This site on plant pre-mRNA-splicing factor 38 poses a problem of mixed chemistry. Its helices and loops present a tryptophan and several aliphatic side chains, interspersed with lysines, an arginine and exposed backbone. A binder has to cover the nonpolar surface while leaving the charged and polar groups either a partner or access to water.

The target sequence is: MEIYGSNTTYNLENVLRQNILGSDYYRQTCTSLNNWSDIVDEIYENVDHVEPWMSGNARGASSAFCLLHRLFTLKLNPKQIKDMLDHRDSPYIRAVGFLYLRYVADPKTLWSWCALYVKDQEMFAPSGPEQKEVTMGDYVRDLLLSQVGCS

The starting design, a helical minibinder of 92 residues, is: LEDLKEEARQIYANFDEGDDIKDAIRQLQDLAKQLYDRVSDPQAKELIKRFYELLQEVLDKSDQEPRSKKEAVEILAEFFVNLVDFIRANYM

In silico complex, binder last:
């Protein structure tokens, strides 16, 4: 799938992107993951929130956004994206799939990717295990709203 | 259904950056209601309702934005066009 907008920044905010590229996690772990399957496995094993920044007193880009950036560099095909959106074992894999679309899909076509998911009932905590749970549908709706500037 | 898609495109085409975005969103909601009335499949009706609710959320938040109003209207109109095409391909 073609990257919409910037194929160098992937439309990430500049400070966040610089912190991803400078992080030890990105430089040591993410660069060693050479295909979609290895990245999906890493999300399954190690991602428990999908905020851009680390939580608590930690500073730096989250593991989710480091892995998301690695996925952008691979330029996923539609089947790989769809398999993430429909993943049965991790809502965080699904959330990263929706984030992929949010950042690099053509905003005008985003509804066609997301339409079946806007009432999806799977519960998860986007901000981490002890934080507010939302449905996947609510998460997707908020991503759509962010594309029109109403987040 | 092509008439509804054309009306949605006209809402965007006729919208100027100085116009009230709320009027454009309400027009798209009216198109969503018309589509709802023309479609019989319950799952398709649910998708149309979800789109209407998304538009309502935009109305409720319409004074909070860094993004161009013209661009926002374009994106929402194309969401509607894609919804029509998706329903036609999958539920009709």
């Amino acid at each position: 799938m073609e990257i919409y907008g910037s194929n160098t920044t992937y439309n990430l905010e500049n400070v966040l992107r610089q912190n991803i590229l400078g992080s030890d996690y990105y430089r040591q772990t993410c660069t060693s993951l050479n295909n979609w399957s290895d990245i999906v496995d890493e999300i399954y094993e190690n991602v428990d929130h999908v905020e851009p920044w680390m939580s608590g007193n930690a500073r730096g880009a989250s593991s989710a956004f480091c892995l998301l950036h690695r996925l952008f560099t691979l330029k996923l095909n539609p089947k790989q994206i769809k398999d993430m959106l429909d993943h049965r074992d991790s809502p965080y894999i699904r959330a990263v799939g929706f984030l992929y679309l949010r950042y690099v899909a053509d905003p005008k076509t985003l509804w066609s990717w997301c339409a079946l998911y806007v009432k999806d009932q799977e519960m998860f905590a986007p901000s981490g295990p002890e934080q507010k749970e939302v449905t996947m549908g609510d998460y997707v709706r908020d991503l759509l709203l962010s594309q029109v500037g109403c987040s | 259904l092509e008439d509804l898609k054309e009306e949605a495109r006209q809402i965007y085409a006729n919208f100027d950056e100085g116009d009230d975005i709320k009027d454009a969103i309400r027009q798209l909601q009216d198109l969503a209601k018309q589509l709802y009335d023309r479609v019989s499949d319950p799952q398709a009706k649910e998708l149309i309702k979800r789109f209407y609710e998304l538009l309502q959320e935009v109305l409720d938040k319409s004074d909070q934005e860094p993004r161009s109003k013209k661009e926002a209207v374009e994106i929402l109109a194309e969401f509607f066009v894609n919804l029509v095409d998706f329903i036609r391909a999958n539920y009709m």

All the structures and outcomes here come from a structural model, so they are plausible predictions that no experiment has checked.

The binder meets the target with its third and fourth helices. Helix 3 runs past target W111, K119, R141 and L145, while helix 4 lies against the stretch from P107 to W111 and reaches V148. Every residue numbered above 100 belongs to the target, and all the lower-numbered residues discussed belong to the binder.

## Trial 1: Glycine at 78

The substitution E78->G, in helix 4, is predicted to improve binding greatly over the starting design. The glutamate rests against target K108 without forming a salt bridge, and glycine leaves only a glancing contact. Elsewhere, binder L47 reaches A115, L54 and F79 lose hold of L145 and L144 respectively, and E57 comes near the like-charged D142.

These contacts do not readily explain so large a gain, especially as glycine usually costs helix stability. One possibility is that removing the side chain lets the helix settle more comfortably beside K108. G78 is carried forward.

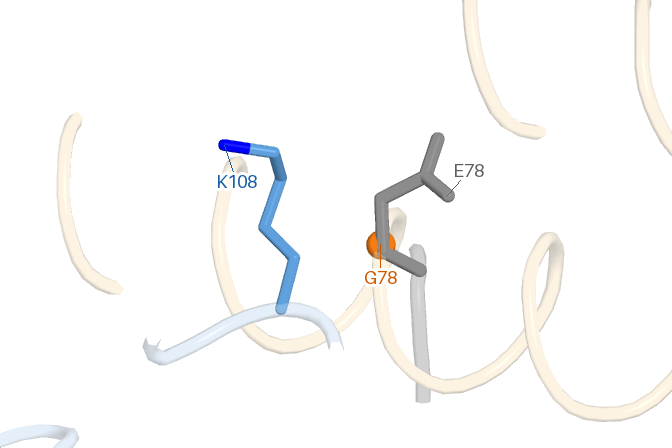
E78->G beside target K108, with the old side chain in gray, the new residue in orange and the target in blue. The close-ups each come from a single predicted structure, whose polar contacts are dashed; the text counts only contacts that most of the models share.

## Trial 2: Valine at 50

With R50->V in helix 3, the binder is much less likely to bind, by the model, than the best design so far. The arginine lies along target W111, V118 and K119 and hydrogen bonds to the backbone of A115. Valine keeps V118 and K119 and touches R141, but gives up W111 and the hydrogen bond. The salt bridge from binder E53 to K119 also goes, as does the contact of L54 with W111. A short, nonpolar side chain probably leaves this edge of the site with too few polar partners. R50 stays.

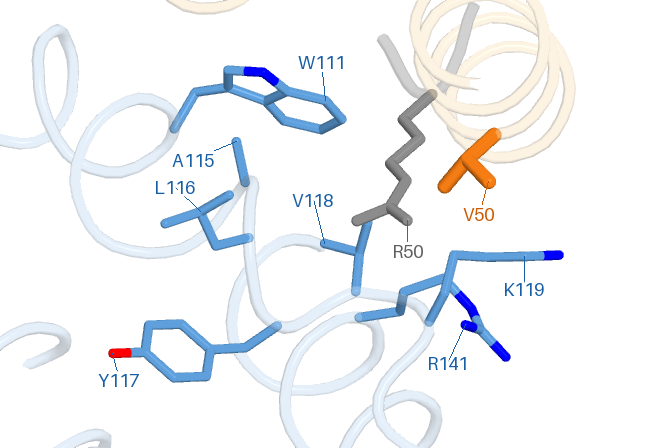
R50->V, shown with target W111, the stretch from A115 to K119, and R141.

## Trial 3: Phenylalanine at 54

The calculation strongly favors L54->F, in helix 3. Leucine touches target W111 and L144, and phenylalanine holds both while extending to L145. On helix 4, binder N82 gains a backbone hydrogen bond to S112, and F86 comes against the same serine. The larger ring seems to fill the space between the tryptophan and the leucines more completely, which may also seat the neighboring helix better. F54 joins G78 in the best design so far.

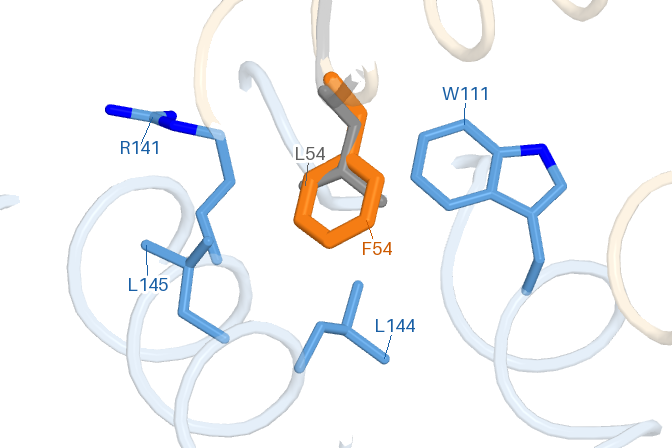
L54->F among target W111, R141, L144 and L145.

## Trial 4: Proline at 78

G78->P is predicted to destabilize the complex severely. Proline restores a fuller contact with target K108, but the backbone hydrogen bond between binder N82 and S112, a turn further along, is lost. Proline lacks an amide hydrogen and tends to bend a helix, so distortion of helix 4 is a reasonable inference. Both glutamate and proline touch K108 more than glycine does and both fare worse, suggesting that this spot needs clearance. Glycine is retained.

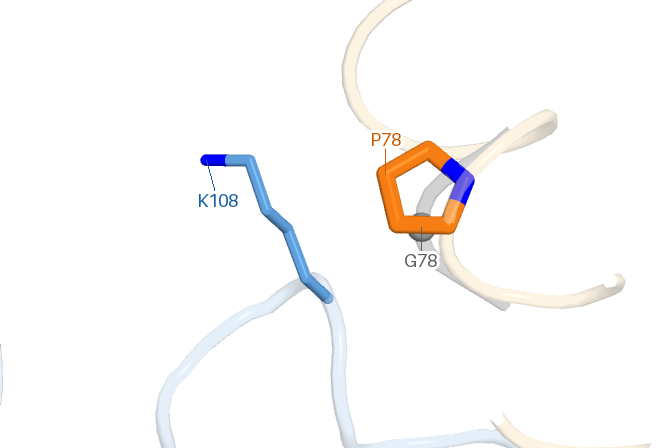
G78->P next to target K108.

## Trial 5: Proline at 47

L47->P, in helix 3, is heavily disfavored by the calculation. The leucine covers target A115 and L116, whereas proline leaves both and only grazes W111. Next door, binder E46 loses its salt bridge to K119. The cost probably combines lost nonpolar burial with a disturbed helical backbone, though this trial cannot separate the two. The design keeps L47.

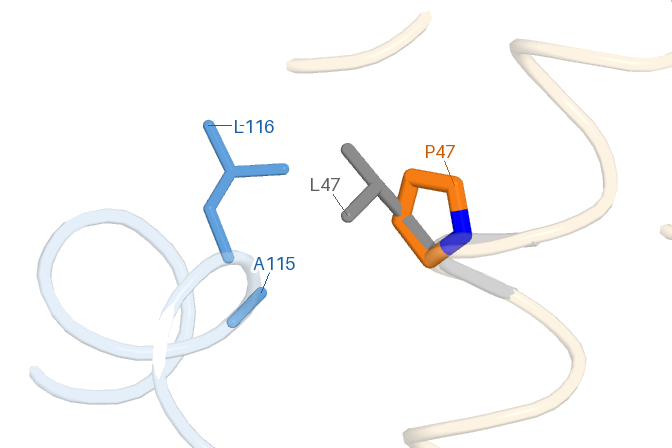
L47->P with target A115 and L116.

## Trial 6: Glutamate at 30

D30->E leaves predicted binding essentially unchanged. The position is on helix 2, outside the contact surface, and neither acid has a lasting interaction with the target. An extra methylene with the same charge would be expected to matter little there. The substitution is not taken forward.

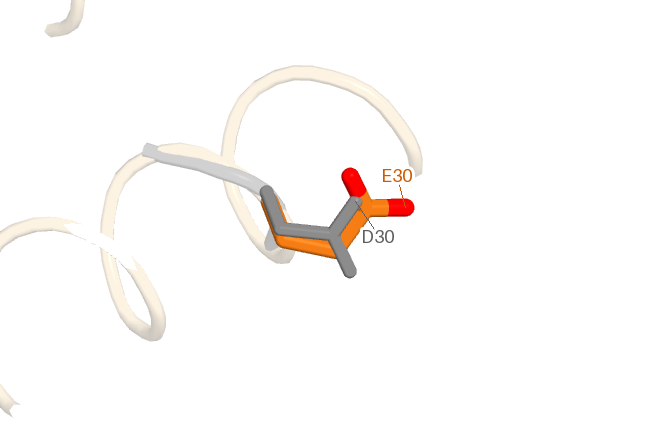
D30->E, with no target residue near enough to be drawn.

## Trial 7: Glutamine at 46

Making E46->Q in helix 3 is predicted to impair binding sharply. The glutamate forms a salt bridge with target K119, while glutamine, nearly the same size but neutral, finds no stable partner. Binder R50 also ceases to sit close to the like charge of K119, but any relief is evidently too small to compensate. Since the shape changes so little, the result points to the negative charge as the useful feature. E46 remains.

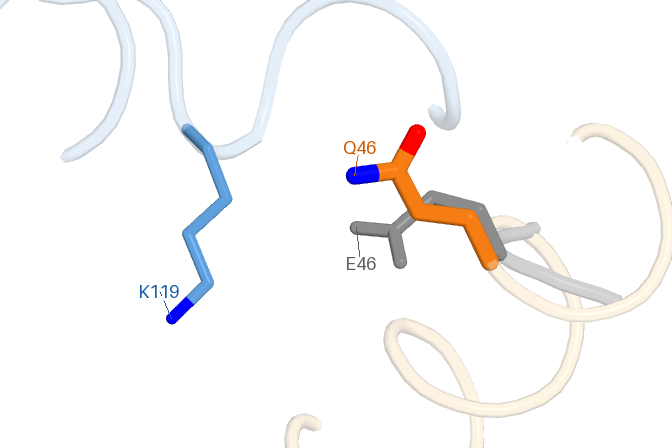
E46->Q and target K119.

## Trial 8: Glutamate at 50

By the model, R50->E makes the design far less likely to bind. Glutamate still lies against target V118 and K119, but forms no salt bridge with the lysine. It loses the arginine's contact with W111 and its hydrogen bonds to the backbone of A115 and, in this background, L116. On helix 4, binder I75 parts from Q147 and N82 loses its bond to S112.

A new salbridge-like pairing is not enough to offset this: binder E74 engages K108, and F79 and F86 add nonpolar contacts, yet the loss stays large. Arginine can donate hydrogen bonds to backbone carbonyls and a carboxylate cannot, so the likely trouble is a polar anchor removed with no local replacement. R50 is kept.

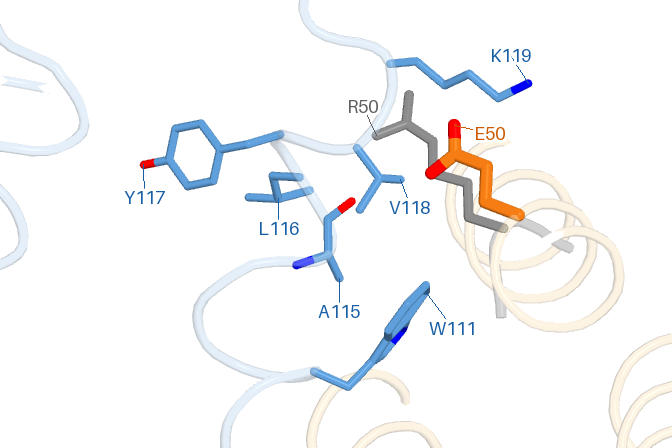
R50->E against target W111 and residues A115 through K119.

## Trial 9: Tryptophan at 76, isoleucine at 79

The pair L76->W/F79->I, both in helix 4, is strongly disfavored by the calculation. In the best design so far, L76 touches target V148, and F79 nestles against K108, L110 and W111. The variant cannot be placed reliably on the target, so its contacts are unknown. Tryptophan may be too bulky beside V148, or the branched isoleucine may be a poor stand-in for a flat ring. Neither substitution can be blamed alone, and neither is kept.

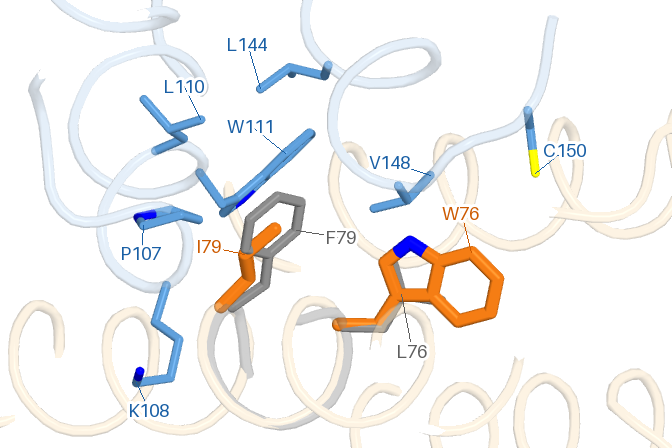
L76->W/F79->I, with the variant laid onto the earlier design's pose near target residues including K108, L110, W111 and V148.

## Trial 10: Lysine at 54

F54->K is predicted to destabilize the complex greatly. The ring's contacts with target W111, L144 and L145 disappear, and the binder adopts a different pose in which the lysine lies against V148. Burying a charge among those nonpolar side chains would be costly, which plausibly drives the rearrangement. Phenylalanine keeps its place.

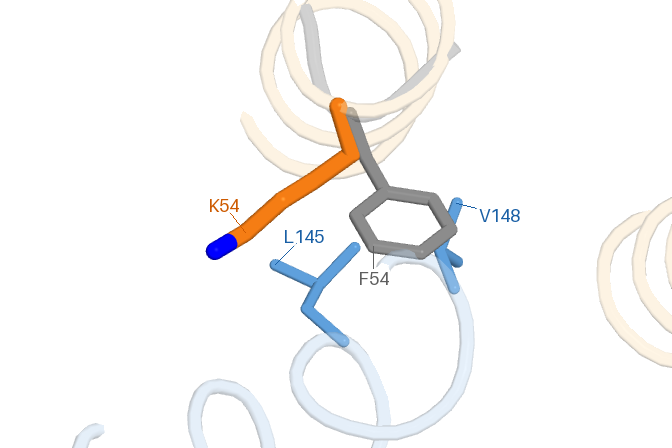
F54->K, with the old binder laid onto the new pose beside target L145 and V148.

## Trial 11: Threonine at 50

R50->T is predicted to impair binding, though less drastically than valine or glutamate at this position. Threonine preserves the contacts with target V118 and K119 but reaches neither W111 nor the backbone of A115 and L116. Binder F79 picks up L144, and the hydrogen bonding of N82 shifts from K108 and rearranges onto the backbone of W111 and S112. Losing the arginine's anchoring again seems the main cost, but the contacts do not clearly show why it is milder here. The arginine stays.

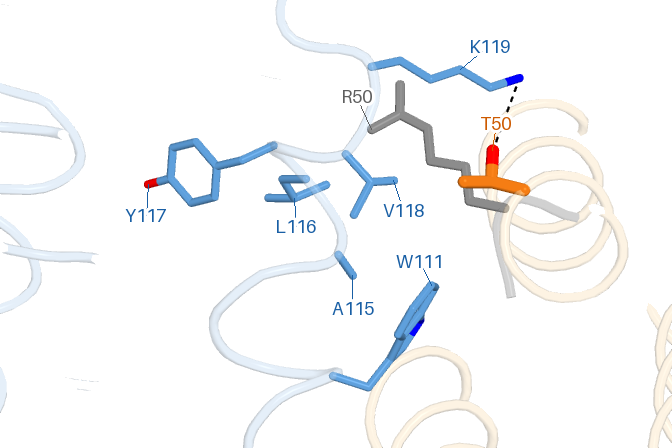
R50->T alongside target W111 and the A115 to K119 segment.

## Trial 12: Isoleucine at 82

The helix 4 substitution N82->I leaves the design much less likely to bind, by the model. Asparagine hydrogen bonds to the backbone of target K108, touches T109 and makes a backbone hydrogen bond to S112. Isoleucine sits against K108 and T109 with neither bond, and binder F86 loses S112. The position appears to need a polar group that can satisfy the target's backbone, which a hydrocarbon of similar size cannot do. N82 is retained.

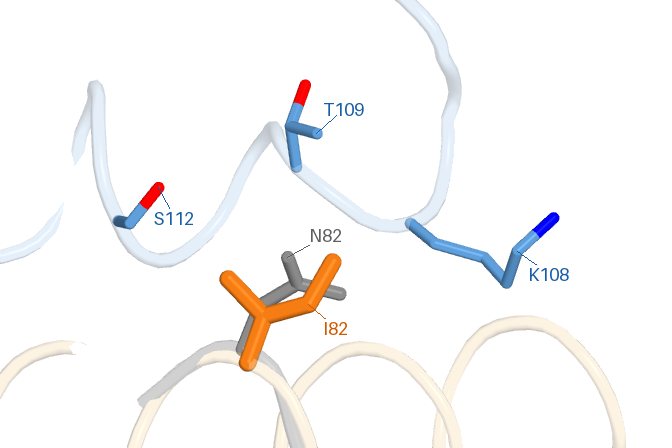
N82->I with target K108, T109 and S112.

## Trial 13: Leucine at 51, phenylalanine at 83

Together, F51->L/L83->F are predicted to stabilize the complex. In effect they move an aromatic ring from helix 3 to helix 4. Both positions touch target W111 before and after, and the only other change is that binder I75 loses Q147. The exchanged shapes may fit around the tryptophan more snugly, but the contacts alone do not explain the gain, and neither substitution can take the credit separately. Both enter the best design so far.

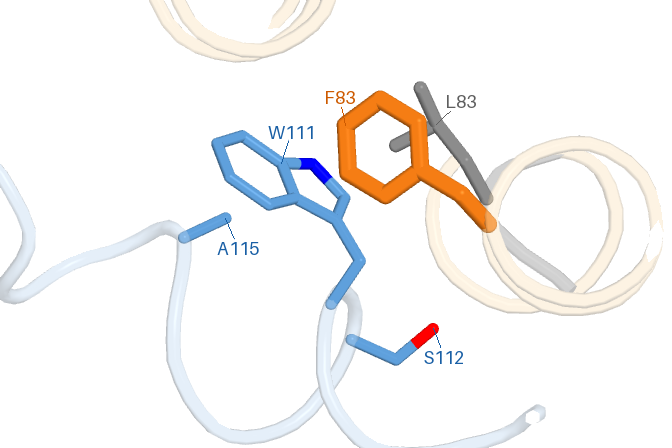
L83->F near target W111, S112 and A115.

## Trial 14: Aspartate at 50, tryptophan at 79

R50->D/F79->W is neither favored nor disfavored to any clear degree by the calculation. Aspartate gives up target W111 and the backbone bonds to A115 and L116, but forms a salt bridge with K119, which binder E46 no longer does. Tryptophan at 79 keeps K108 and W111, trades L110 for L144 and V148, and hydrogen bonds to the backbone of P107. Elsewhere, binder F54 gains R141, while L47 loses A115 and N82 loses T109.

Since the other replacements of R50 are all disfavored, something here probably compensates. It could be the aspartate's salt bridge, the tryptophan's broader reach, or both. The pair is not carried forward.

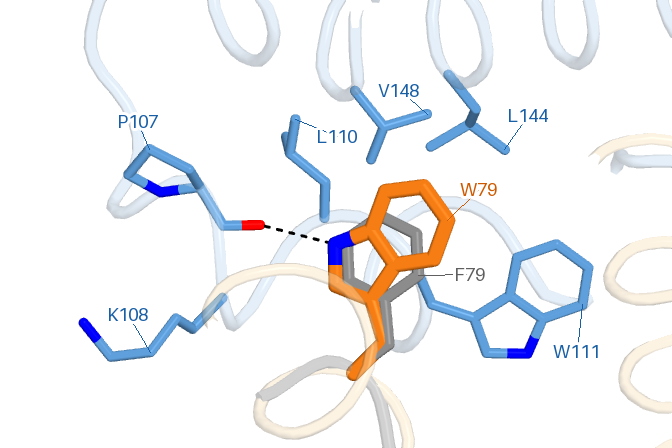
F79->W among target P107, K108, L110, W111, L144 and V148.

## Trial 15: Tryptophan at 83

F83->W is predicted to impair binding severely. Phenylalanine rests against target W111, but with tryptophan the model finds no dependable arrangement of the complex, so there are no new contacts to interpret. Leucine and phenylalanine are both accommodated here, which suggests that the larger indole exceeds the available room. F83 remains.

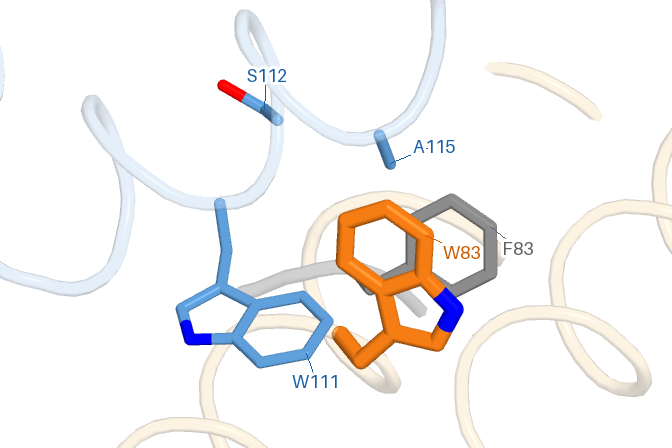
F83->W with target W111, S112 and A115.

## Trial 16: Lysine at 67

With R67->K, in a binder loop, the design is about as likely to bind as before, by the model. Arginine only brushes target G149, and lysine keeps the charge while making no persistent contact. Binder I75 regains Q147 without evident benefit. The position seems peripheral, and R67 is left in place.

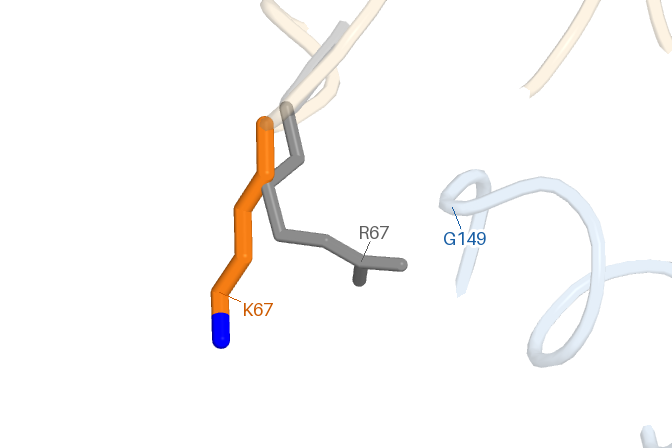
R67->K near target G149.

## The final design and what the target wants

The best design overall carries F51->L/L54->F/E78->G/L83->F. By the model, it is far more likely to bind than the starting design, and its interface is predicted with confidence.

Its sequence is: LEDLKEEARQIYANFDEGDDIKDAIRQLQDLAKQLYDRVSDPQAKELIKRLYEFLQEVLDKSDQEPRSKKEAVEILAGFFVNFVDFIRANYM

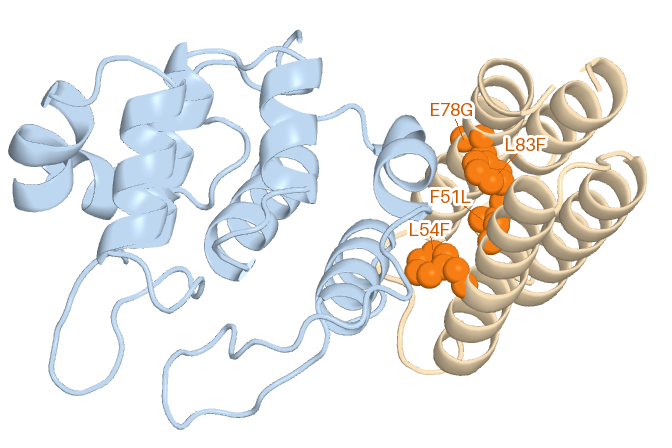
The whole final complex, with the target in pale blue, the binder in pale orange and the side chains that differ from the start as orange spheres.

The predictions favor a close-fitting nonpolar surround for target W111, built from binder L51, F54, F79 and F83. The clearest preference is for phenylalanine at 54, spanning W111, L144 and L145. Aliphatic side chains extend this patch, with L47 over A115 and L116, and I75 and L76 against V148. Beside K108, glycine is the best of the residues tried at 78.

Around that core, the calculation favors well-placed polar groups: an acid at 46 to pair with K119, asparagine at 82 to bond with the backbone of K108, and arginine at 50 to reach the backbone of A115 and L116. Aspartate at 50 with tryptophan at 79 is a comparable alternative, tested only as a pair. Binder E53 and E57 add salt bridges to K119 and R141, though neither is varied.

The predictions argue against proline at 47 or 78, lysine at 54, tryptophan at 83, and tryptophan at 76 combined with isoleucine at 79. They also disfavor removing the polar interactions at 46, 50 or 82 without a substitute, even when the new side chain still touches the target.